Biochemist: The target is the bacterial 2-oxoglutarate ferredoxin oxidoreductase subunit delta: MSAKRFNVIIDQERCKGCGLCLRFCPASILKIDTEKLNKKGYHPSSVIKMERCLGCGNCSVVCPDAAITIQLLEGKEGGGYE

The starting antibody Fv, numbered sequentially along each chain, is: VH: EVKLHQSGAELVNPGASVKISCKAPGYTFEYQYTEWVKQRPGHGLEWIGEILPGNGKINYNEKFKDKATFTADTSSNTAYMQLSSLTSDDSAVYYCAKNNINYWGQGTTVTVSS VL: DIELTQSPSSMYASLGERVTITCKASQDVRYFVNWFQQKPGKSPKTLIYHTNRLQDGVPSRFSGSGSGQDYSLIISSLEFEDMGIYYCLQYGILSVTFGGGTKLELK

Here is the predicted structure of the unmutated complex.
């Protein structure tokens, strides 16, 4: 059986830093990135440990800013995704 | 394994305040909500609210909005809940929890004397 | 508020029996369900998180399933140590609510 890998893509300019994606991530792989400031003045969400993503989609479903997309990368090397 | 350590039992007078601590070892403290839960016989379990220590965002259960105040100290990995204007209805076991109530503290018993 | 109706409220079961406890939500909770056990005088112990994920250190006889409004905790073969009260919870966008509990006693 092949291992499934996932990429979490966060549109950091849409993100208002509400923290819901952190709350609903069972693998705890997200943070509010206090070292970044988007053009709207928010600290956006960032991924800490992409390789631990479970592919559950919780973060995407709960995001009120529609800022998060989950990509299946089965059988592929990771790209320069963010 | 995440182990949450809460402060010890409290015996307090009506009208007083109490502050309960919850220490979470590990580097994820500021990235995970700290949840607070009340348990007493006949009332089941009740969610009091939550704080995200990294940015201080707080969500209260409306029932507890005037009773509880949350703070957090990221330098010591410790969250706090203060309960004010205590009455006999506030006598309960209070739990902290983390990671969507996946990891529980040992509980803090608060007894408000009559 | 999202109400969780847990069934049964209590039950007796024999060692080795398959036990199923159900949790019905008043609306779709999209897999945001945990199950925990509490023994008298003890703090809660999570068994299952996110519907069907087994918590570290929990025996594999415990499993979870469900979707939408309907969730279940299953003990495949009851052991003496499984006595206690079992709860479901949901963690929605703005609230957390708990089931009323299921007291599990050995026959």
């Amino acid at each position: 059986m092949s291992a499934k890998r996932f990429n979490v893509i966060i549109d950091q300019e849409r993100c208002k830093g509400c923290g819901l994606c952190l709350r609903f991530c069972p693998a705890s792989i997200l943070k509010i990135d206090t070292e970044k400031l988007n053009k709207k003045g928010y600290h956006p969400s960032s991924v800490i440990k992409m390789e631990r993503c479970l592919g559950c989609g919780n973060c995407s479903v709960v995001c009120p800013d529609a800022a998060i997309t989950i990509q299946l990368l089965e059988g592929k090397e990771g790209g320069g995704y963010e | 394994e995440v182990k949450l350590h809460q402060s010890g039992a409290e015996l307090v007078n009506p009208g007083a305040s109490v502050k309960i601590s919850c220490k979470a070892p590990g580097y994820t403290f500021e990235y995970q909500y700290t949840e607070w839960v009340k348990q007493r016989p006949g009332h089941g379990l009740e969610w009091i609210g939550e704080i995200l220590p990294g940015n201080g965002k707080i969500n209260y259960n409306e029932k507890f909005k005037d009773k509880a105040t949350f703070t957090a100290d990221t330098s010591s990995n410790t969250a706090y809940m203060q309960l004010s204007s205590l009455t006999s209805d506030d006598s309960a076991v209070y739990y902290c929890a983390k990671n969507n109530i996946n990891y529980w503290g040992q509980g803090t018993t608060v007894t408000v004397s009559s | 508020d999202i109400e969780l109706t847990q069934s049964p409220s209590s039950m007796y079961a024999s060692l080795g029996e398959r036990v199923t406890i159900t949790c019905k939500a008043s609306q779709d909770v999209r897999y945001f369900v945990n199950w925990f056990q509490q023994k008298p005088g003890k703090s809660p112990k999570t068994l299952i998180y996110h519907t069907n994920r087994l918590q570290d250190g929990v025996p594999s006889r415990f499993s979870g399933s469900g979707s939408g409004q309907d969730y279940s905790l299953i003990i495949s073969s009851l052991e003496f140590e499984d006595m206690g009260i079992y709860y479901c919870l949901q963690y929605g966008i703005l609230s957390v609510t708990f089931g009323g509990g299921t007291k599990l006693e050995l026959k």

Structural biologist: All structures and binding outcomes here come from computation rather than experiment.

Biochemist: The first variant is H:Tyr31→Phe/H:Leu52→Ile, in heavy-chain CDR-H1 and CDR-H2. What happens?

Structural biologist: The tyrosine rests against the target's Lys31 and Ile48, and the leucine against its Leu22. The variant scores above the start, so both mutations are kept. H:Phe31 lies along target Lys31, Ile32, Thr34 and Glu35, forming a backbone-to-backbone hydrogen bond with Ile32, which H:Ile52 also touches. Closer pairing with this target strand may help, though neither mutation can be credited alone.

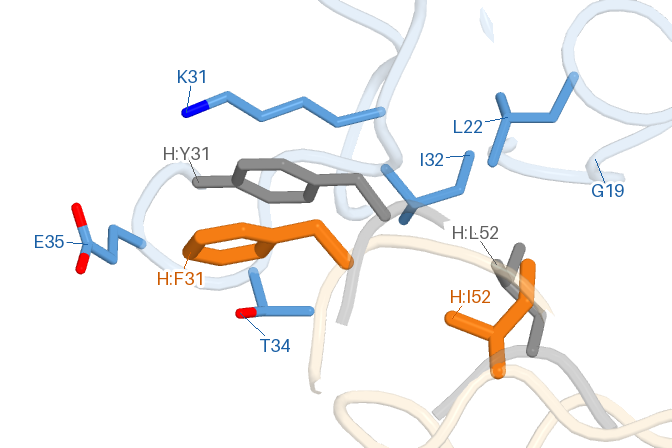
H:Tyr31→Phe/H:Leu52→Ile near target Leu22, Lys31, Ile32 and Thr34, with the old binder laid onto the new pose, old side chains gray, new ones orange and target residues blue. Each close-up shows one of several predicted models, with close polar atoms joined by dashes; the text follows the consensus of the predictions, so the two can differ.

Biochemist: What about H:Lys57→Arg, in CDR-H2?

Structural biologist: The lysine leans on target Cys18. This variant ranks lower than the best design so far and is dropped. It has no reliable modelled pose, so the cost of this charge-preserving swap is unexplained.

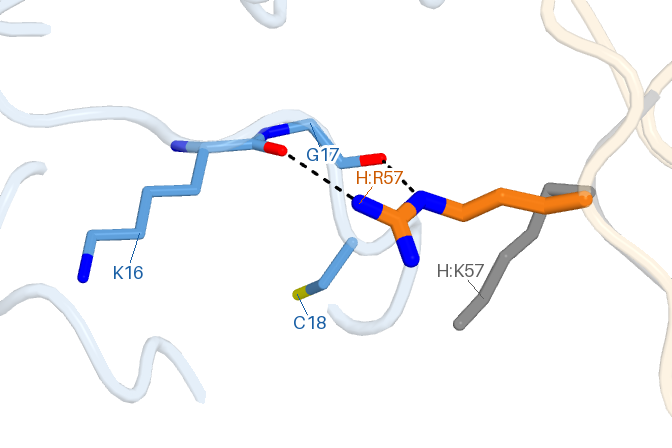
H:Lys57→Arg beside target Lys16, Gly17 and Cys18.

Biochemist: And L:Phe32→Ile/L:Tyr49→Ser on the light chain?

Structural biologist: The CDR-L1 phenylalanine packs against target Phe24 and Asn58, while the framework tyrosine grazes Pro26 and Arg52. The pair comes out behind in the prediction, with its placement uncertain. Removing two aromatic rings may leave too little surface against the target.

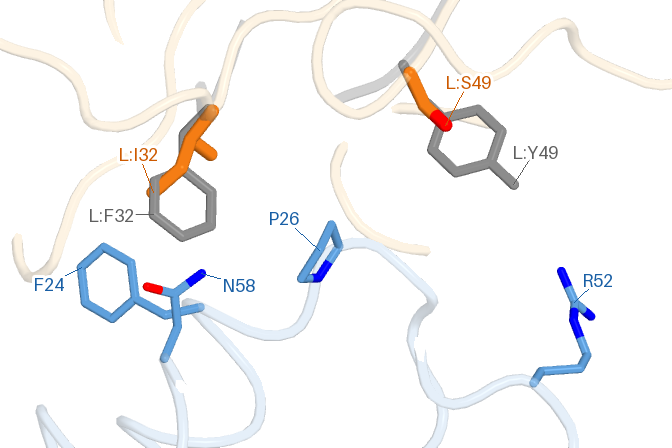
L:Phe32→Ile/L:Tyr49→Ser laid onto the earlier design's pose, with target Phe24, Pro26, Arg52 and Asn58.

Biochemist: How does H:Asn100→Pro fare in CDR-H3?

Structural biologist: The asparagine hydrogen-bonds to the target backbone at Arg23 and Cys25. The variant scores far below the best design so far and yields no trustworthy pose. Proline cannot donate hydrogen bonds and restricts the loop, either of which might matter in this particular design.

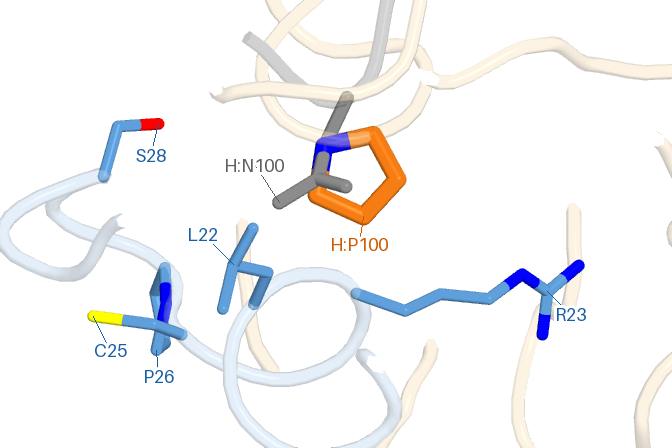
H:Asn100→Pro near target Arg23, Cys25 and Ser28.

Biochemist: Next is H:Glu50→Asp/L:Arg30→His.

Structural biologist: The CDR-H2 glutamate forms a salt bridge with Arg23 on a target helix, and the CDR-L1 arginine brushes target Phe24 and Asn58. This variant is expected to be a weaker binder. Its pose is unresolved; the shorter aspartate may struggle to reach Arg23, but the histidine could also be responsible.

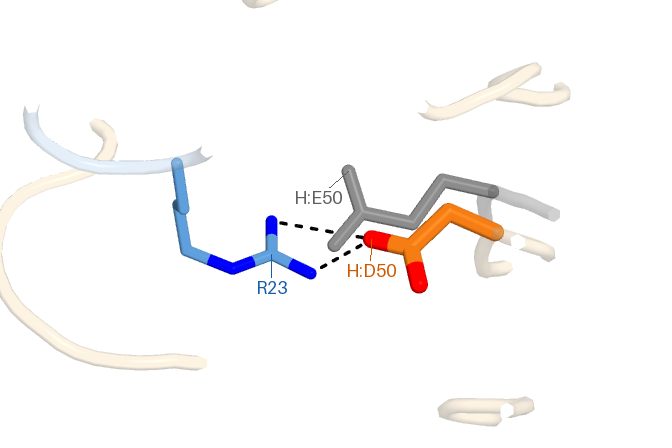
H:Glu50→Asp with target Arg23.

Biochemist: What does L:Tyr49→Phe/L:Gly92→His do?

Structural biologist: The tyrosine only skims target Pro26 and Arg52, and the CDR-L3 glycine skims Phe24. The variant underperforms in silico by a wide margin, with no dependable pose. Histidine might crowd a spot that suits glycine, although the lost tyrosine hydroxyl cannot be ruled out.

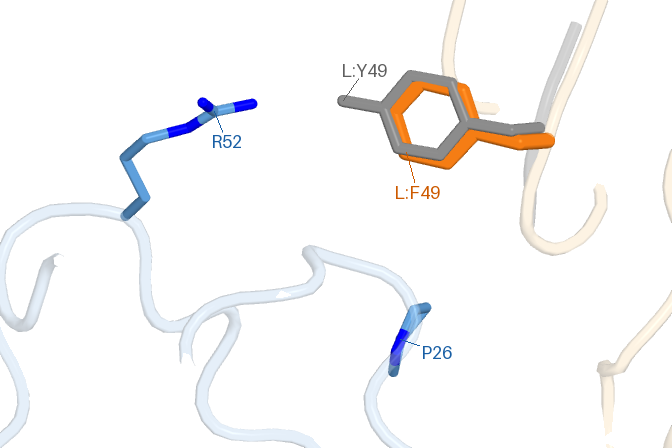
L:Tyr49→Phe beside target Pro26 and Arg52.

Biochemist: And H:Asn99→Ile, in CDR-H3?

Structural biologist: The asparagine sits against Ser28 in a target loop. The variant ranks far lower and cannot be placed with confidence. A branched, hydrophobic side chain plausibly suits this small polar neighbor poorly.

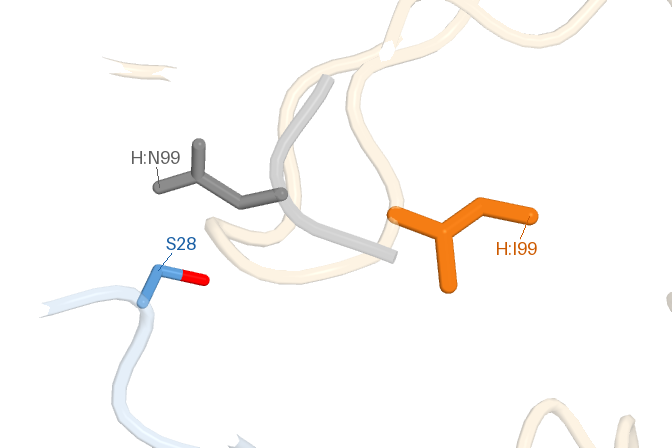
H:Asn99→Ile laid onto the earlier design's pose, with target Ser28.

Biochemist: Back in CDR-H1, what about H:Phe31→Asp?

Structural biologist: The ring lies across target Lys31, Ile32, Thr34 and Glu35, and its backbone bonds to Ile32. The variant comes out ahead in the prediction and becomes the best design so far. H:Asp31 keeps that backbone bond, adds a salt bridge to target Lys31 and hydrogen-bonds to Thr34. H:Tyr33 also gains a bond to the target's Gly19 backbone. These polar partners apparently outweigh any repulsion from nearby target Asp33.

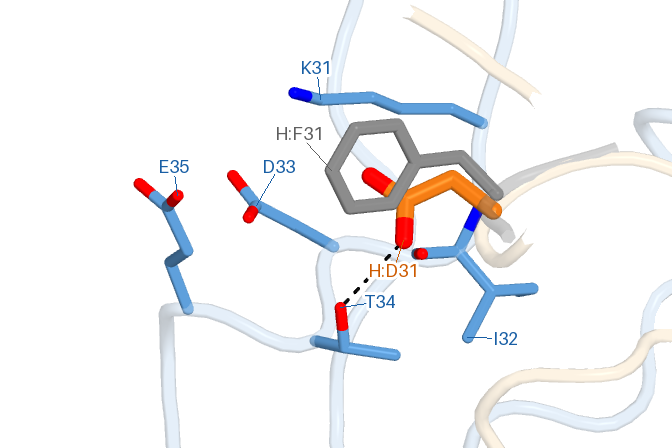
H:Phe31→Asp among target Lys31, Ile32, Asp33 and Thr34.

Biochemist: With that aspartate in place, how does H:Lys57→Arg do?

Structural biologist: The lysine again rests on target Cys18. This time the variant outperforms the best design so far in silico, and the arginine is carried forward. It retains the Cys18 contact and hydrogen-bonds to the target backbone at Lys16 and Gly17, while H:Asn55 gains a bond to Gly17. Arginine offers several donors for exposed carbonyls, but the benefit seems to depend on H:Asp31, the only difference from the earlier attempt.

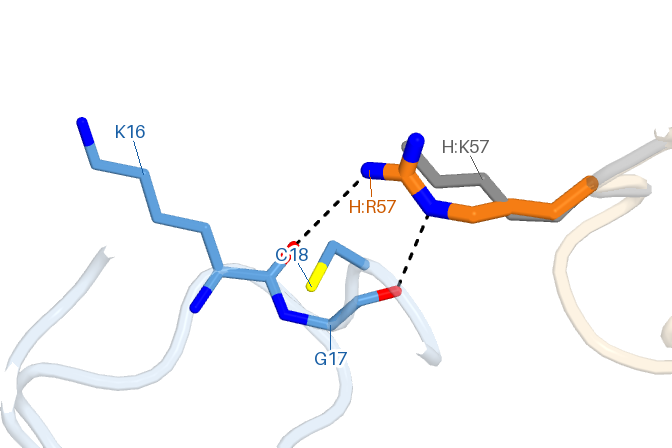
H:Lys57→Arg with target Lys16, Gly17 and Cys18.

Biochemist: Then comes L:Phe32→Leu/L:His50→Asp.

Structural biologist: The phenylalanine contacts target Phe24 and Asn58, and the CDR-L2 histidine contacts Pro26 and Leu54. The variant is expected to be a much weaker binder, and no convincing pose emerges. Losing the phenyl ring could hurt, as could putting a negative charge against two nonpolar residues.

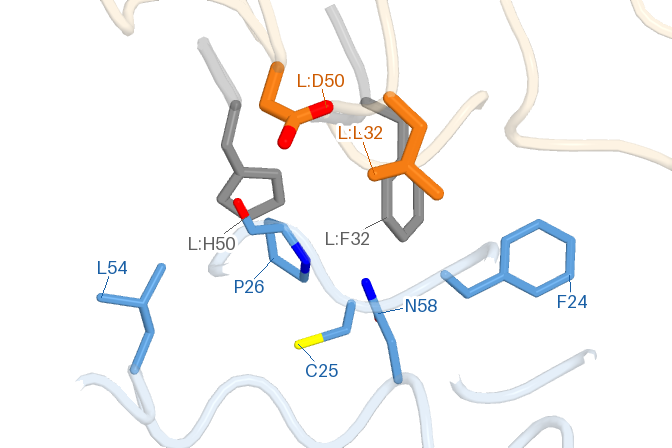
L:Phe32→Leu/L:His50→Asp near target Phe24, Pro26, Leu54 and Asn58.

Biochemist: What about H:Glu30→Asn/H:Asn100→Pro?

Structural biologist: The CDR-H1 glutamate touches and hydrogen-bonds to target Thr34, and the asparagine bonds to the target's Cys25 backbone. The pair scores above the best design so far, and both mutations stay. H:Asn30 makes no lasting contact, and H:Pro100 only grazes target Arg23, Cys25 and Ser28. Elsewhere, H:Asn99 gains a backbone bond to target Ser28 and H:Glu50 packs against Arg23, while L:Tyr91 loses its bond to Arg23.

Perhaps proline now steadies CDR-H3, or removing the glutamate eases repulsion near target Asp33 and Glu35. Since proline fared badly in an earlier background, it cannot take the credit alone.

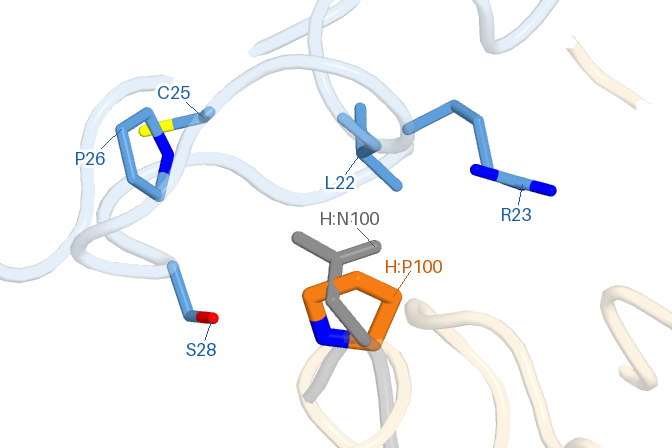
H:Asn100→Pro beside target Arg23, Cys25 and Ser28.

Biochemist: How does H:Arg57→Leu/L:Ile93→Leu compare?

Structural biologist: The arginine packs against target Cys18 and bonds to the backbone there and at Gly17; the CDR-L3 isoleucine brushes Arg23 and Phe24. The variant ranks about level and is not adopted. H:Leu57 just reaches target Cys18 and Gly19, L:Leu93 keeps the same light contacts, and H:Asn55 loses its bond to Gly17. Those hydrogen bonds seem dispensable here, unless the light-chain mutation compensates.

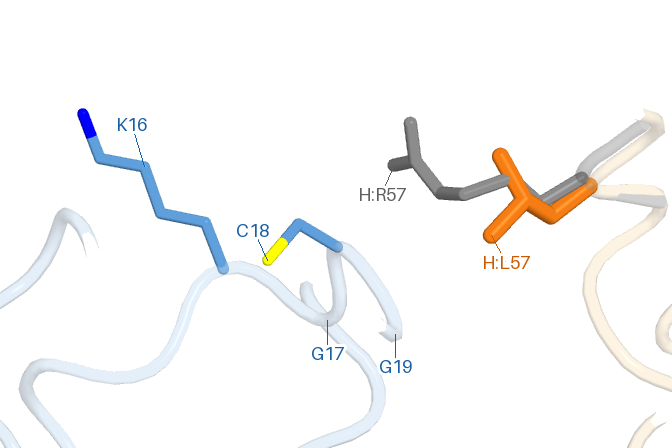
H:Arg57→Leu near target Gly17, Cys18 and Gly19.

Biochemist: And H:Tyr33→Phe/L:Tyr91→Leu?

Structural biologist: The CDR-H1 tyrosine hydrogen-bonds to the target's Gly19 backbone and packs against Gly19, Leu22 and Arg23. The CDR-L3 tyrosine lightly touches target Arg23, Phe24 and Pro26. The variant comes out far behind in the prediction. H:Phe33 retains only the packing on Gly19, L:Leu91 no longer reaches Pro26, and H:Gln32 loses its bond to the target's Leu30 backbone. The missing hydroxyl may unseat the heavy-chain ring, though the two mutations are not separated.

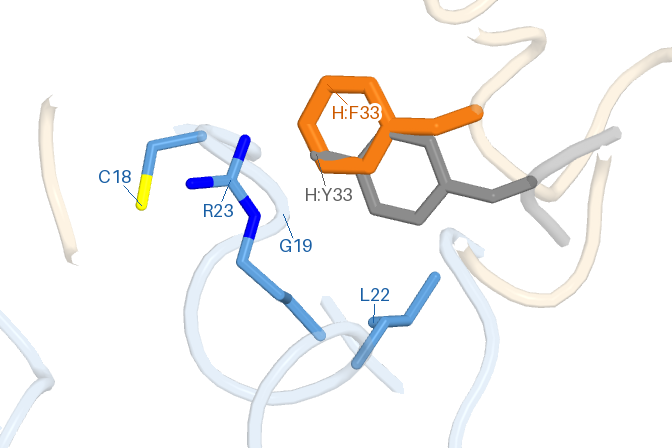
H:Tyr33→Phe with target Gly19, Leu22 and Arg23.

Biochemist: What happens with L:Arg30→Asn/L:Leu94→Phe?

Structural biologist: The arginine grazes target Asn58. The CDR-L3 leucine packs against target Phe24, and its backbone bonds to Arg23. This variant scores below the best design so far. L:Asn30 still grazes Asn58, and L:Phe94 keeps the backbone bond but loses the Phe24 packing. The rigid ring may fit there less well than leucine, although the lost arginine could contribute.

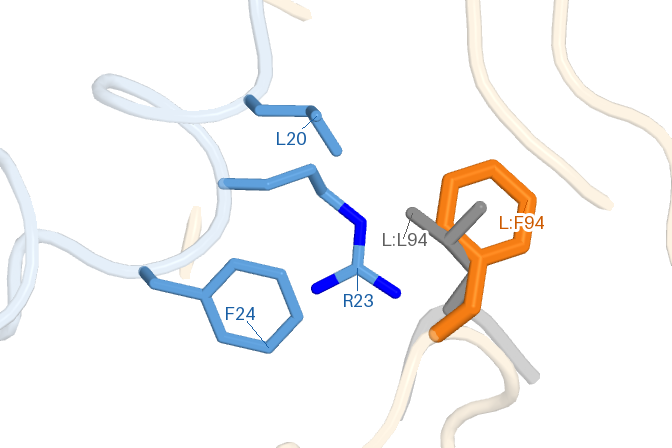
L:Leu94→Phe near target Leu20, Arg23 and Phe24.

Biochemist: What about H:Gly54→Pro/L:Tyr91→Trp?

Structural biologist: The CDR-H2 glycine just touches target Thr34, and the tyrosine skims Arg23, Phe24 and Pro26. The pair underperforms in silico. H:Pro54 packs against target Ile32 and Thr34, while L:Trp91 packs against Phe24 and Pro26 and bonds to Arg23 through its backbone. However, H:Asp31 loses both its salt bridge to target Lys31 and its backbone bond to Ile32. The added bulk seems to displace more valuable interactions.

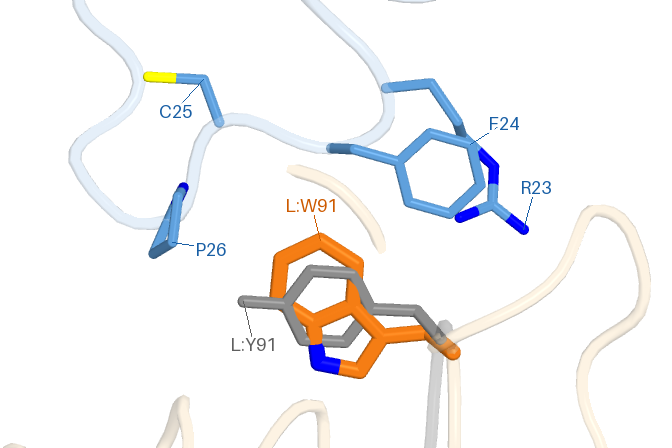
L:Tyr91→Trp among target Arg23, Phe24 and Pro26.

Biochemist: And L:Val96→Gln, in CDR-L3?

Structural biologist: The valine makes only glancing contact with target Arg23. The variant ranks lower. Glutamine touches Arg23 just as lightly, and L:Leu94 gains packing against it, so the contacts do not account for the decline.

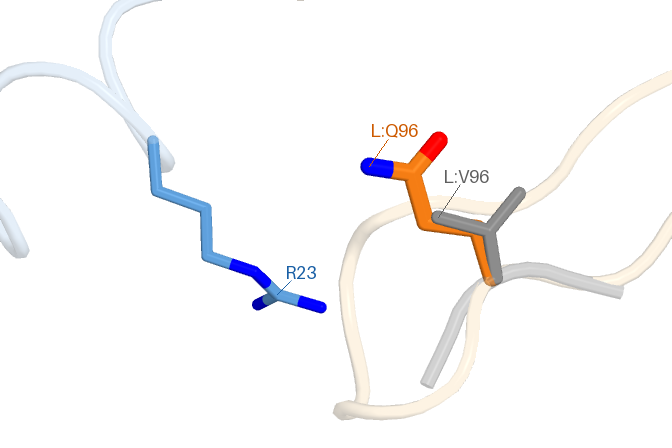
L:Val96→Gln beside target Arg23.

Biochemist: How does L:Phe32→Trp fare?

Structural biologist: The phenylalanine sits against target Phe24 and Asn58. The variant is expected to be a far weaker binder. Tryptophan keeps both contacts, reaches target Val62 and hydrogen-bonds to Asn58. Yet despite some further gains elsewhere, L:Leu94 loses its hold on target Arg23 and Phe24, and H:Asn55 loses its bond to Gly17. The larger ring probably shifts the overall fit.

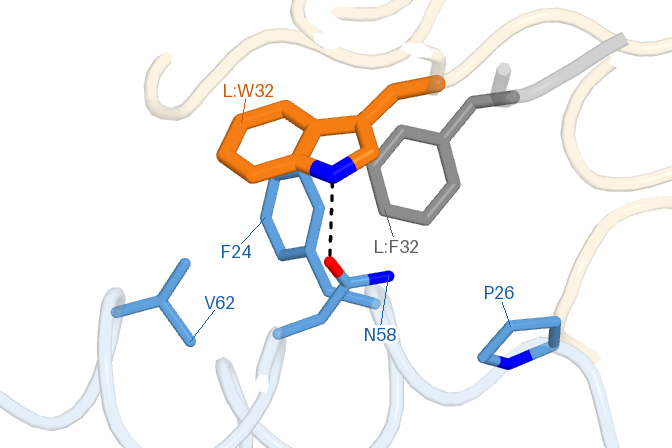
L:Phe32→Trp with target Phe24, Asn58 and Val62.

Biochemist: Which design is best overall?

Structural biologist: The one carrying H:Glu30→Asn/H:Tyr31→Asp/H:Leu52→Ile/H:Lys57→Arg/H:Asn100→Pro, with the light chain unchanged. It ranks far higher than the start, and its predicted interface is confident. Its sequence is: VH: EVKLHQSGAELVNPGASVKISCKAPGYTFNDQYTEWVKQRPGHGLEWIGEIIPGNGRINYNEKFKDKATFTADTSSNTAYMQLSSLTSDDSAVYYCAKNPINYWGQGTTVTVSS VL: DIELTQSPSSMYASLGERVTITCKASQDVRYFVNWFQQKPGKSPKTLIYHTNRLQDGVPSRFSGSGSGQDYSLIISSLEFEDMGIYYCLQYGILSVTFGGGTKLELK

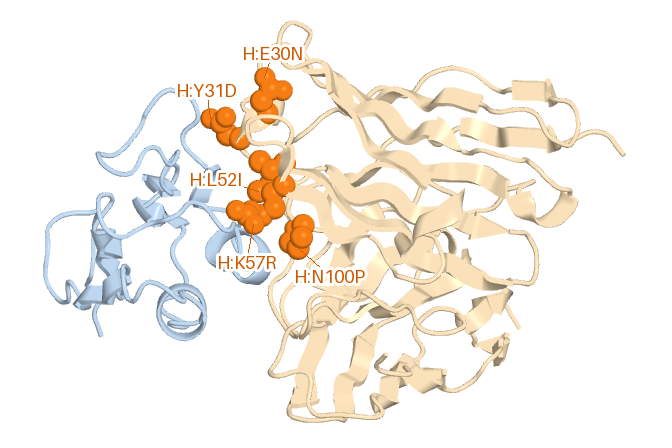
The whole final complex, with the target pale blue, the binder pale orange and side chains that differ from the start as orange spheres.

Biochemist: So what does this target want from a binder?

Structural biologist: Along the target's Leu30 to Thr34 stretch, the predictions favor polar partners: H:Asp31 pairing with Lys31, Ile32 and Thr34, and H:Gln32 bonding to the Leu30 backbone. Around target Arg23, they favor the long acidic side chain of H:Glu50 and the ring and hydroxyl of H:Tyr33, though both were changed only in pairs. Target Ser28 prefers polar H:Asn99 to isoleucine.

For the target's nonpolar Phe24, Pro26 and Leu54, the favored partners remain L:Phe32, L:Leu94, L:Tyr49, L:His50 and L:Arg53. Size seems important at L:Phe32, since variants with either smaller or larger replacements fall behind. H:Arg57 and H:Pro100 are favored only in context, and the arginine appears replaceable.

The predictions argue against stripping aromatic rings from the light chain, and against adding bulk that gains local contacts while disturbing H:Asp31 or L:Leu94.